Q: The target is a response regulatory domain-containing protein from Sphingobacteriaceae: MQKISILAVGTNEKIMATILRLINQNPQWQGDIALSSETARALLLSANYNLILLGSGSDESKIRLILKDLGQNIPVVLHYGGGSGLLLCEINEALKPSSI

The starting minibinder is: SKEKLKLARKIAKTFPEMFEDFYHMVTVRNGDEDLTKEEVLEKYGDELLKDFKFYKKYEKENN

A model of the two together, with the target as the first chain:
């Protein structure tokens, strides 16, 4: 089974390290972190992601512009509150298919 | 309320890793890194209770 690849973007190293650990604890998920929009662009050019998670300090409009420039249609999830419980649920919900 | 704070303390004691992540993420995000764990329970107890509900939902769906 191919793992679901998640790119998490934010500026706080301690929070982003926690987010990465939590993502990687799920055996179906694989995470990368980017501490800047420039790093996020580089990772988006070099790898394929199923989800982008935006945390504290991230620039949502710049990330969405980067996705547009790269022609990538990846869901974007905002994680600005709570702890591990909210985080994991936000990711899980974003990965569910839309109901018809 | 005192009942919600008592529950928040019990959750923090019973699920210490989840609470540590909550404490870290909330205090850094809100500029409250100088708060003690008890002060976080007092100020952010309702958020912890919500986070715990999500944590249990995630556990159920992934186990």
């Amino acid at each position: 089974m191919q793992k679901i690849s998640i790119l998490a973007v934010g500026t706080n190293e301690k929070i982003m390290a926690t987010i990465l650990r939590l993502i990687n604890q799920n055996p179906q998920w694989q995470g990368d972190i980017a501490l800047s929009s420039e790093t996020a662009r580089a990772l988006l050019l070099s790898a394929n992601y199923n989800l982008i998670l935006l945390g504290s300090g991230s620039d949502e409009s710049k990330i969405r512009l980067i996705l547009k420039d790269l022609g990538q249609n990846i869901p974007v999830v905002l994680h600005y509150g709570g702890g591990s419980g909210l985080l994991l649920c936000e990711i899980n919900e974003a990965l569910k298919p839309s109901s018809i | 309320s005192k009942e919600k704070l008592k529950l928040a303390r019990k959750i923090a004691k019973t699920f210490p890793e989840m609470f540590e992540d909550f404490y870290h993420m909330v205090t850094v995000r809100n500029g409250d890194e100088d708060l003690t764990k008890e002060e976080v329970l007092e100020k952010y107890g309702d958020e912890l209770l919500k986070d715990f509900k999500f944590y249990k939902k995630y556990e159920k769906e992934n186990n």

A: The structures and binding effects that follow, however plausible, are computed and not measured.

Q: The first round makes F22Y and R29V in the binder's second helix. F22 grazes target G82 and G83, while R29 hydrogen-bonds to the backbone of target Y80 and G82. Is predicted binding unchanged?

A: No, it goes down. Y22 rests on target G83, but V29 only brushes the loop, probably too short and nonpolar to replace arginine. The starting design remains the reference, the best so far.

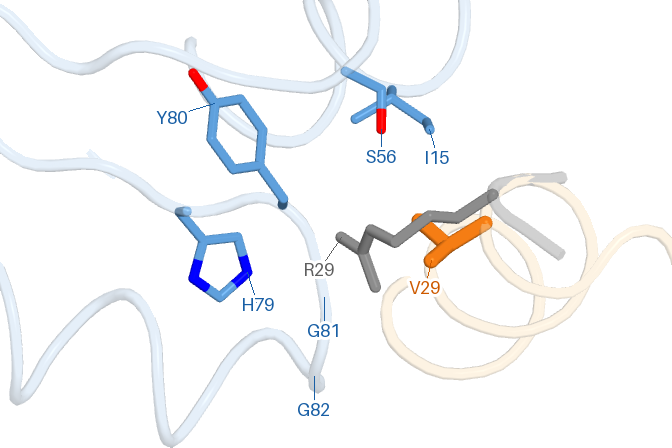
R29V near target Y80, G81 and G82, with the old side chain gray, the new one orange and target residues blue. The close-ups each come from a single predicted structure, whose polar contacts are dashed; some don't hold up in repeat predictions, and the text doesn't count them.

Q: Next come M25Q and K57R. M25 lies against target T18, H79 and G83; K57, in the third helix, forms a salt bridge with target E93. Is affinity gained or lost?

A: It is predicted to be lost. Q25 hydrogen-bonds to target H79, but R57 misses the salt bridge. That, or partly burying a polar amide, may be the cost.

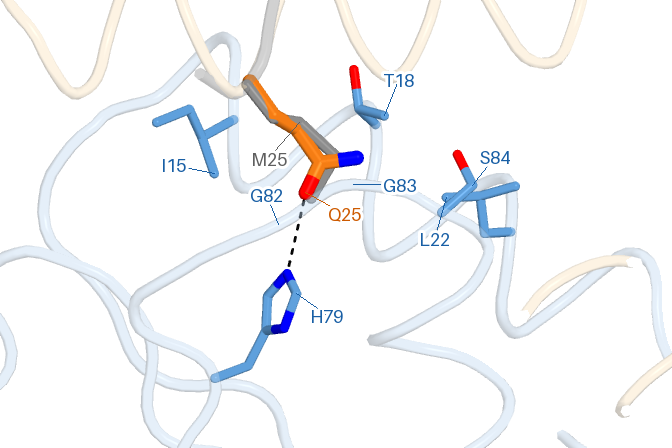
M25Q near target T18, H79 and G83.

Q: E17V, R29P and Y58D alter R29, E17's salt bridge to target R21, and Y58, which hydrogen-bonds to target N26 and contacts W29, L88 and N92. Keep or toss?

A: Toss; predicted binding worsens sharply, with no reliable placement on the target. Proline may distort the helix, and aspartate cannot cover tyrosine's surface.

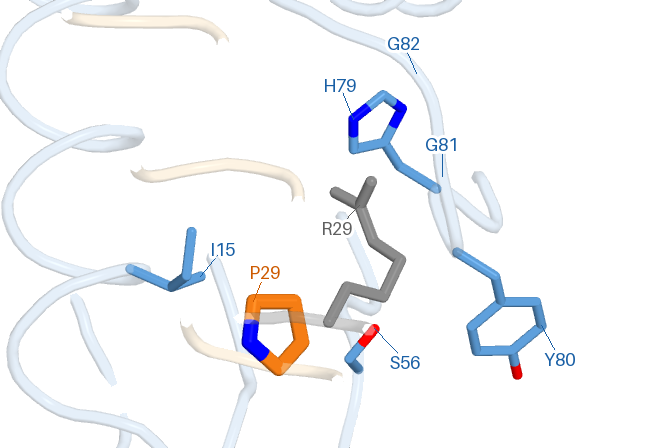
R29P near target Y80, G81 and G82.

Q: F22T and V28I change the lightly engaged F22, and V28, which touches target I15. Does binding survive intact?

A: No, it weakens in the model. T22 hydrogen-bonds to target S84 and I28 also reaches target K14, so the contacts don't explain the loss.

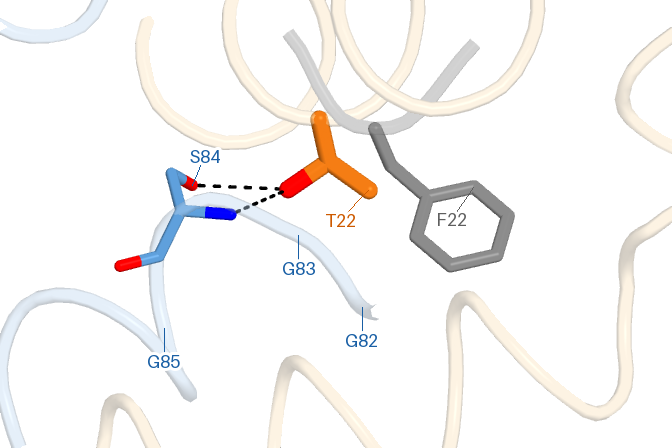
F22T near target G83 and S84.

Q: D51S accompanies Y58V. In the third helix, D51 hydrogen-bonds to the backbone of target G83, G85 and L86; Y58 sits by target W29. Does the binder attach better?

A: No, it is predicted to attach far less well, and its position becomes uncertain. Aspartate probably caps the exposed backbone NH groups where a target helix begins. Serine may do that poorly, though losing Y58's ring could also be responsible.

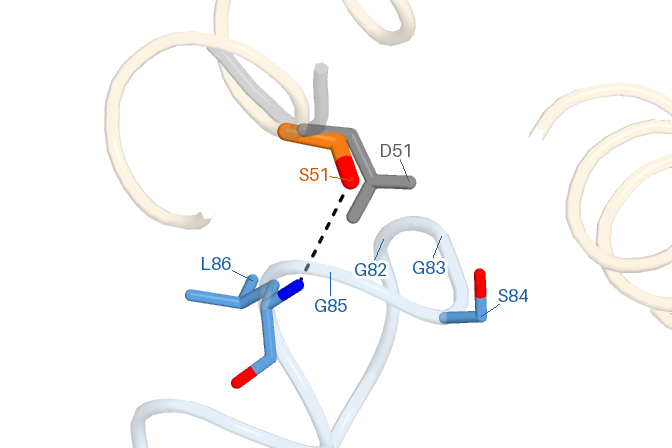
D51S near target G83, G85 and L86.

Q: D51N and E61H replace that cap and E61, which bonds to target N92 and pairs with K96. Is binding unchanged?

A: No, predicted binding plunges, leaving no trustworthy pose. Asparagine keeps aspartate's shape, but both mutations remove negative charges that may matter.

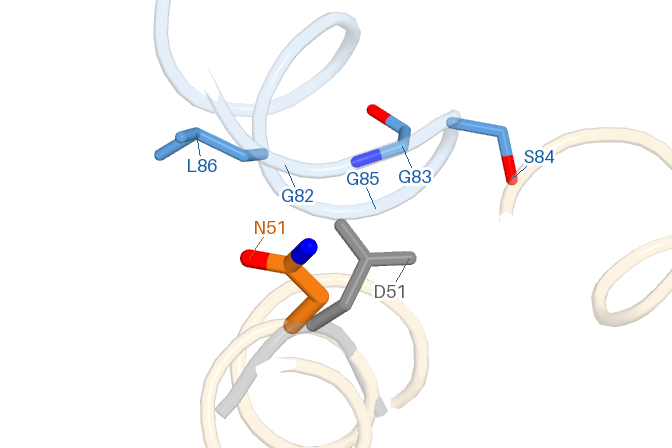
D51N, laid onto the reference pose, near target G83, G85 and L86.

Q: D51G and F54K change the cap and F54, which covers target G85, L86 and C89. Is affinity gained or lost?

A: Much is lost in the prediction, and no dependable complex emerges. Glycine has no side chain for capping, and lysine likely suits the nonpolar patch badly.

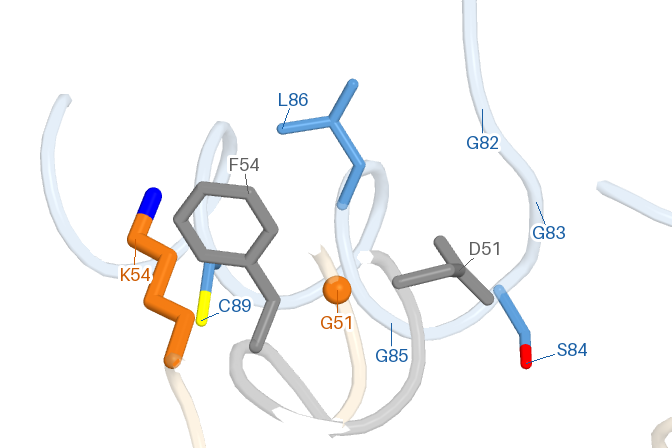
D51G and F54K, laid onto the reference pose, near target G85, L86 and C89.

Q: F22T now joins D51T, both at positions beside target G83. Keep or toss?

A: Toss; modelled binding is far worse, without a credible pose. F22T appeared in a milder loss earlier, which casts suspicion on losing the aspartate.

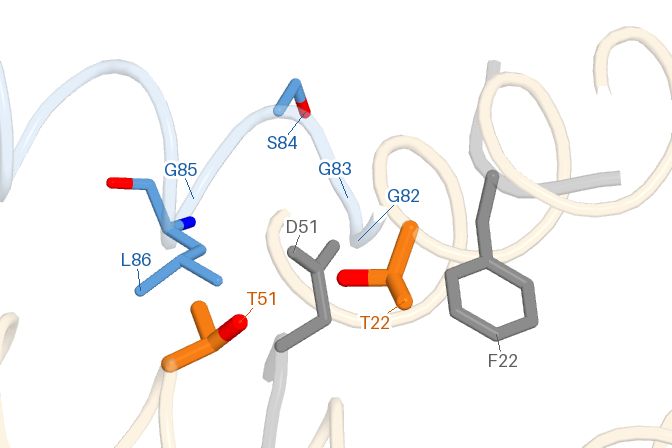
D51T and F22T near target G82 through L86.

Q: E17Q, F22Y and M25I alter the partner of target R21 and two residues near target G83. Does binding survive intact?

A: No, it is expected to weaken. Q17 gives up the salt bridge, Y22 leans on target G83, and I25 trades target H79 for S84. R29 also loses its bond to target Y80, so branched isoleucine may disturb the fit.

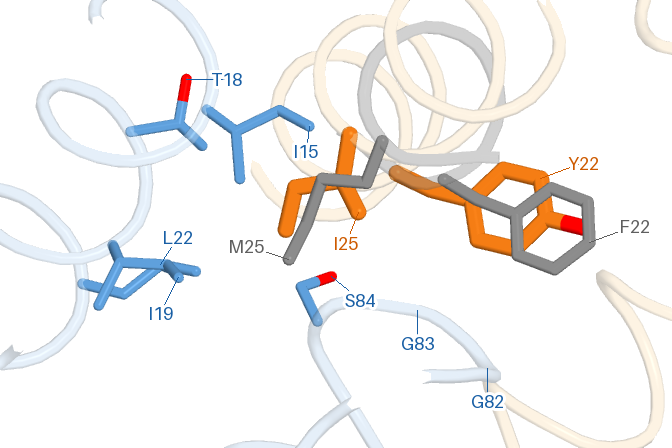
M25I and F22Y near target T18, G83 and S84.

Q: V28I, beside target I15, comes with D51E at the cap. Does the binder attach better?

A: No, far less well by prediction. I28 adds target K14. E51 bonds to target S84, G85 and L86, but M25 leaves target H79 and R29 leaves Y80. The longer acid plausibly shifts the binder, so charge alone seems insufficient.

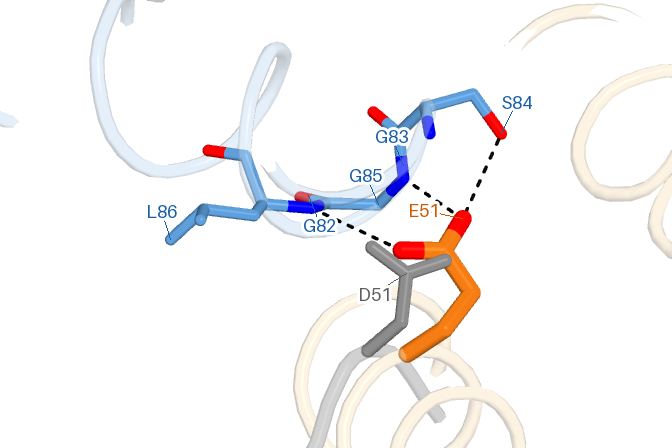
D51E near target S84, G85 and L86.

Q: E17Y and M25N replace the acid facing target R21 and the methionine against target T18 and H79. Is binding unchanged?

A: No, computed binding falls steeply, and the pose is unresolved. Tyrosine cannot form the salt bridge, and short, polar asparagine probably fills methionine's space poorly.

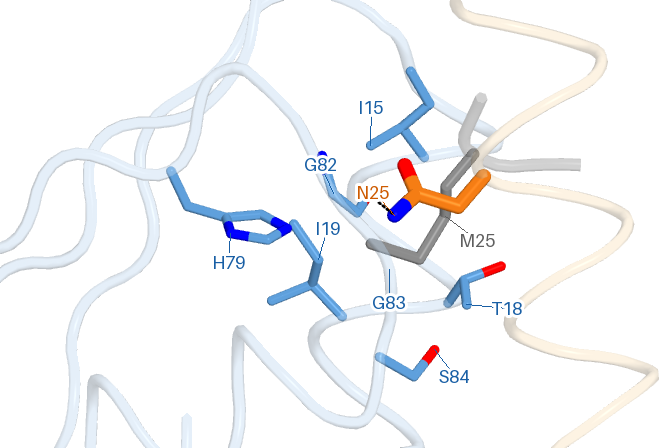
M25N near target T18, H79 and G83.

Q: M18I and R29L change M18, which skims target S84, and the arginine holding the target's Y80 loop. Is affinity gained or lost?

A: Predicted affinity is lost. I18 makes no lasting contact. L29 nestles against target S56, Y80 and G81, but packing apparently cannot replace the backbone hydrogen bonds.

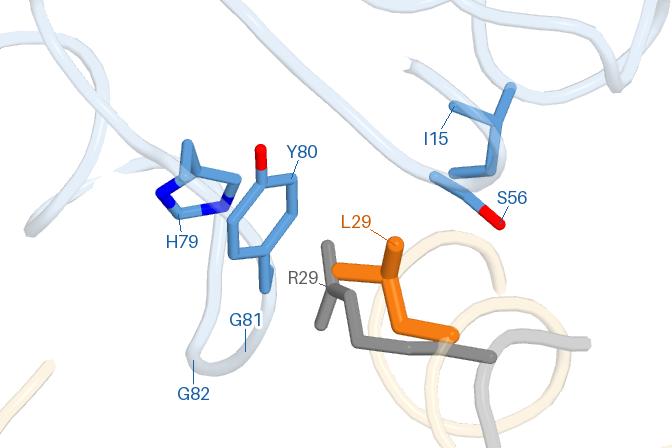
R29L near target S56, Y80 and G81.

Q: R29K, at that same loop, comes with Y55E, whose tyrosine rests on target G85. Keep or toss?

A: Toss; predicted binding worsens. E55 hydrogen-bonds to target S84 and G85, while K29 keeps the bond to target Y80 but not G82. Arginine's broader tip may bridge the loop better, though Y55E could share the blame.

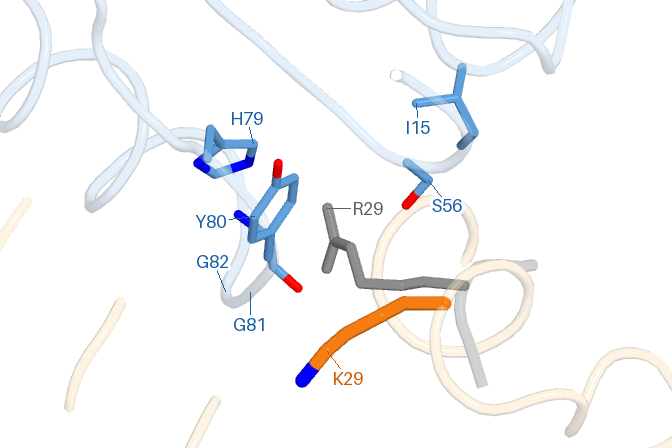
R29K near target Y80 and G82.

Q: M25L and Y58M replace the residues against target H79 and W29, respectively. Does binding survive intact?

A: No, it weakens greatly in the model. L25 loses target H79, and M58 loses target W29 and the N26 hydrogen bond. Hydrophobic character alone seems inadequate for this pair.

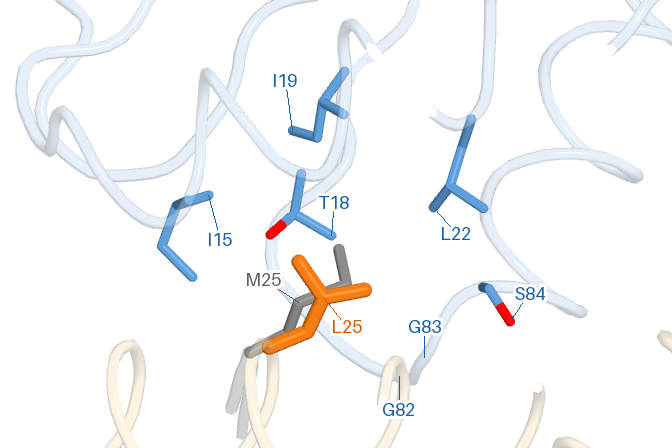
M25L near target T18 and G83.

Q: D21L and E61M replace acids paired with target R21 and K96. Does the binder attach better?

A: No, it is predicted to attach much less well. L21 contacts target T18, I19, L22 and S84, and M61 touches target N92, but this apparently cannot repay the lost salt bridges.

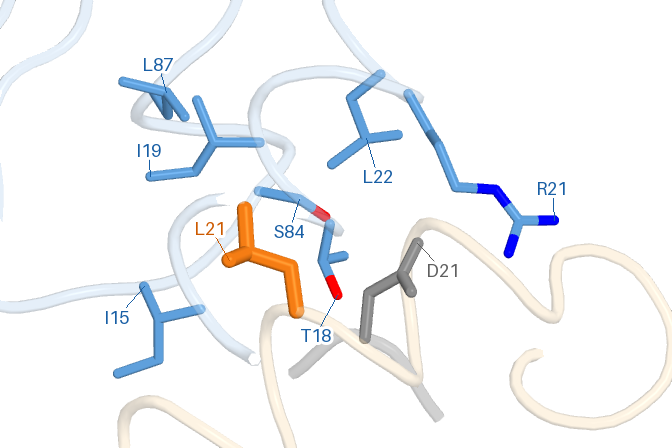
D21L near target T18, I19, R21 and L22.

Q: D21E, F22T and M25V alter residues facing target R21, G82 and H79, respectively. Is binding unchanged?

A: No, predicted binding drops heavily. E21 abandons target R21 for H79, G83 and S84, T22 loses contact, and V25 moves to target I15 and G82. R29 leaves target Y80, suggesting a displaced helix.

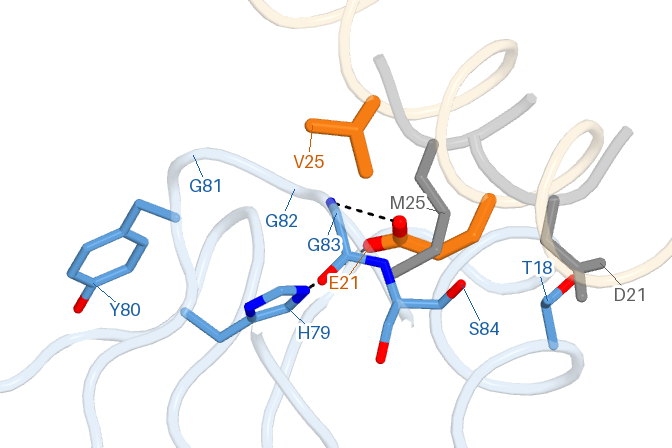
D21E and M25V near target T18, H79, G82 and G83.

Q: M18F and K50I change M18, at the edge of target S84, and K50, which has no stable target contact. Is affinity gained or lost?

A: Predicted affinity is gained, and this becomes the reference. F18 only grazes target S84 and G85, I50 stays clear, and D51 adds contact with target G82. These contacts explain little; the mutations may steady the binder itself.

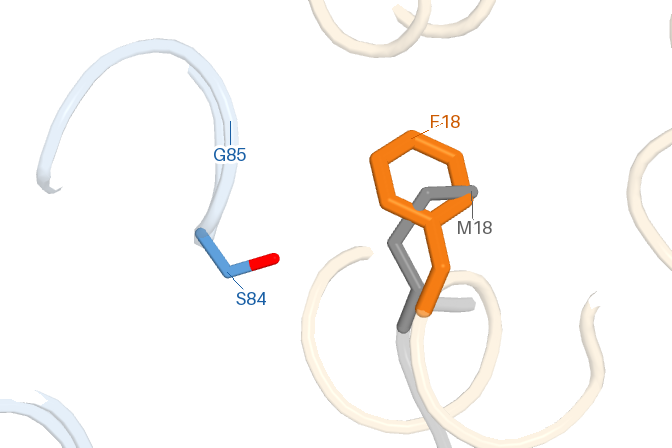
M18F near target S84 and G85.

Q: On that reference come T14L and H24F. Binder T14, in the first helix, sits off the interface; H24 now touches target K14 and hydrogen-bonds to target T18. Keep or toss?

A: Keep both; predicted binding improves, giving a new reference. F24 forgoes the hydrogen bond but lies across target K14, I15 and T18, whose nonpolar parts plausibly suit its ring. L14 contacts no target residue but might aid folding.

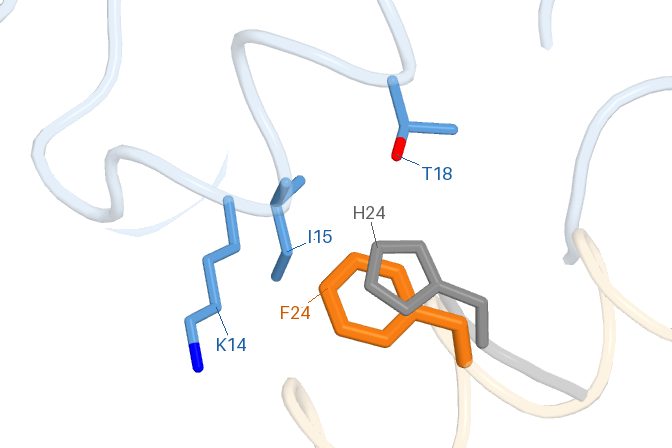
H24F near target K14, I15 and T18.

Q: D32E, F54A and Y55W follow. Binder D32 is in a loop without steady target contact, F54 covers target G85, L86 and C89, and Y55 meets G85. Does binding survive intact?

A: Yes, and it is predicted to improve, so all three stay. A54 still touches target L86 and C89, W55 lies on target G85, and E32 remains unengaged. Binder N62 gains a hydrogen bond to target N92. Alanine may make room for tryptophan, but no mutation is tested alone.

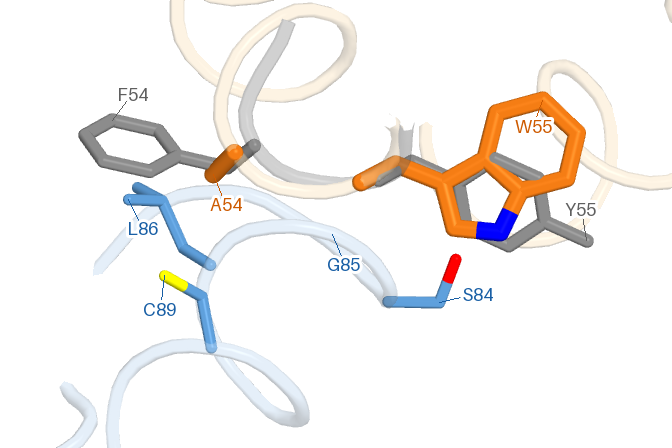
F54A and Y55W near target G85, L86 and C89.

Q: Which design is best overall?

A: This last one, with T14L, M18F, H24F, D32E, K50I, F54A and Y55W. It is predicted to bind far better than the start, with a confidently modelled interface: SKEKLKLARKIAKLFPEFFEDFYFMVTVRNGEEDLTKEEVLEKYGDELLIDFKAWKKYEKENN

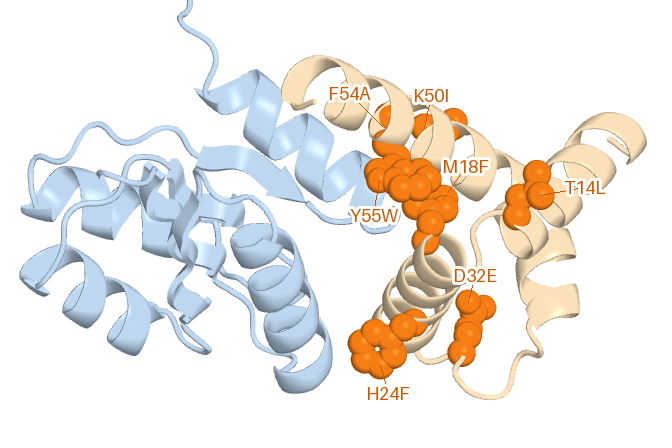
The final complex, with the target pale blue, the binder pale orange and the mutated side chains as orange spheres.

Q: What does this target want from a binder?

A: The predictions favor precise polar partners for its exposed backbone: aspartate at binder position 51 for target G83, G85 and L86, and arginine at 29 for target Y80 and G82. They favor flexible methionine at 25 between target T18 and H79, and tyrosine at 58 against target N26, W29 and L88. Binder D21, K57 and E61 complement target R21, E93 and K96.

Gains come around these anchors, in designs with phenylalanine at 24 over the target's K14 helix and alanine at 54 beside tryptophan at 55, together with changes off the interface. Mutations always come in groups, so individual roles are inferred. Still, the predictions argue against resizing or neutralizing D51, replacing R29, M25 or Y58, and trading salt bridges for extra hydrophobic contact.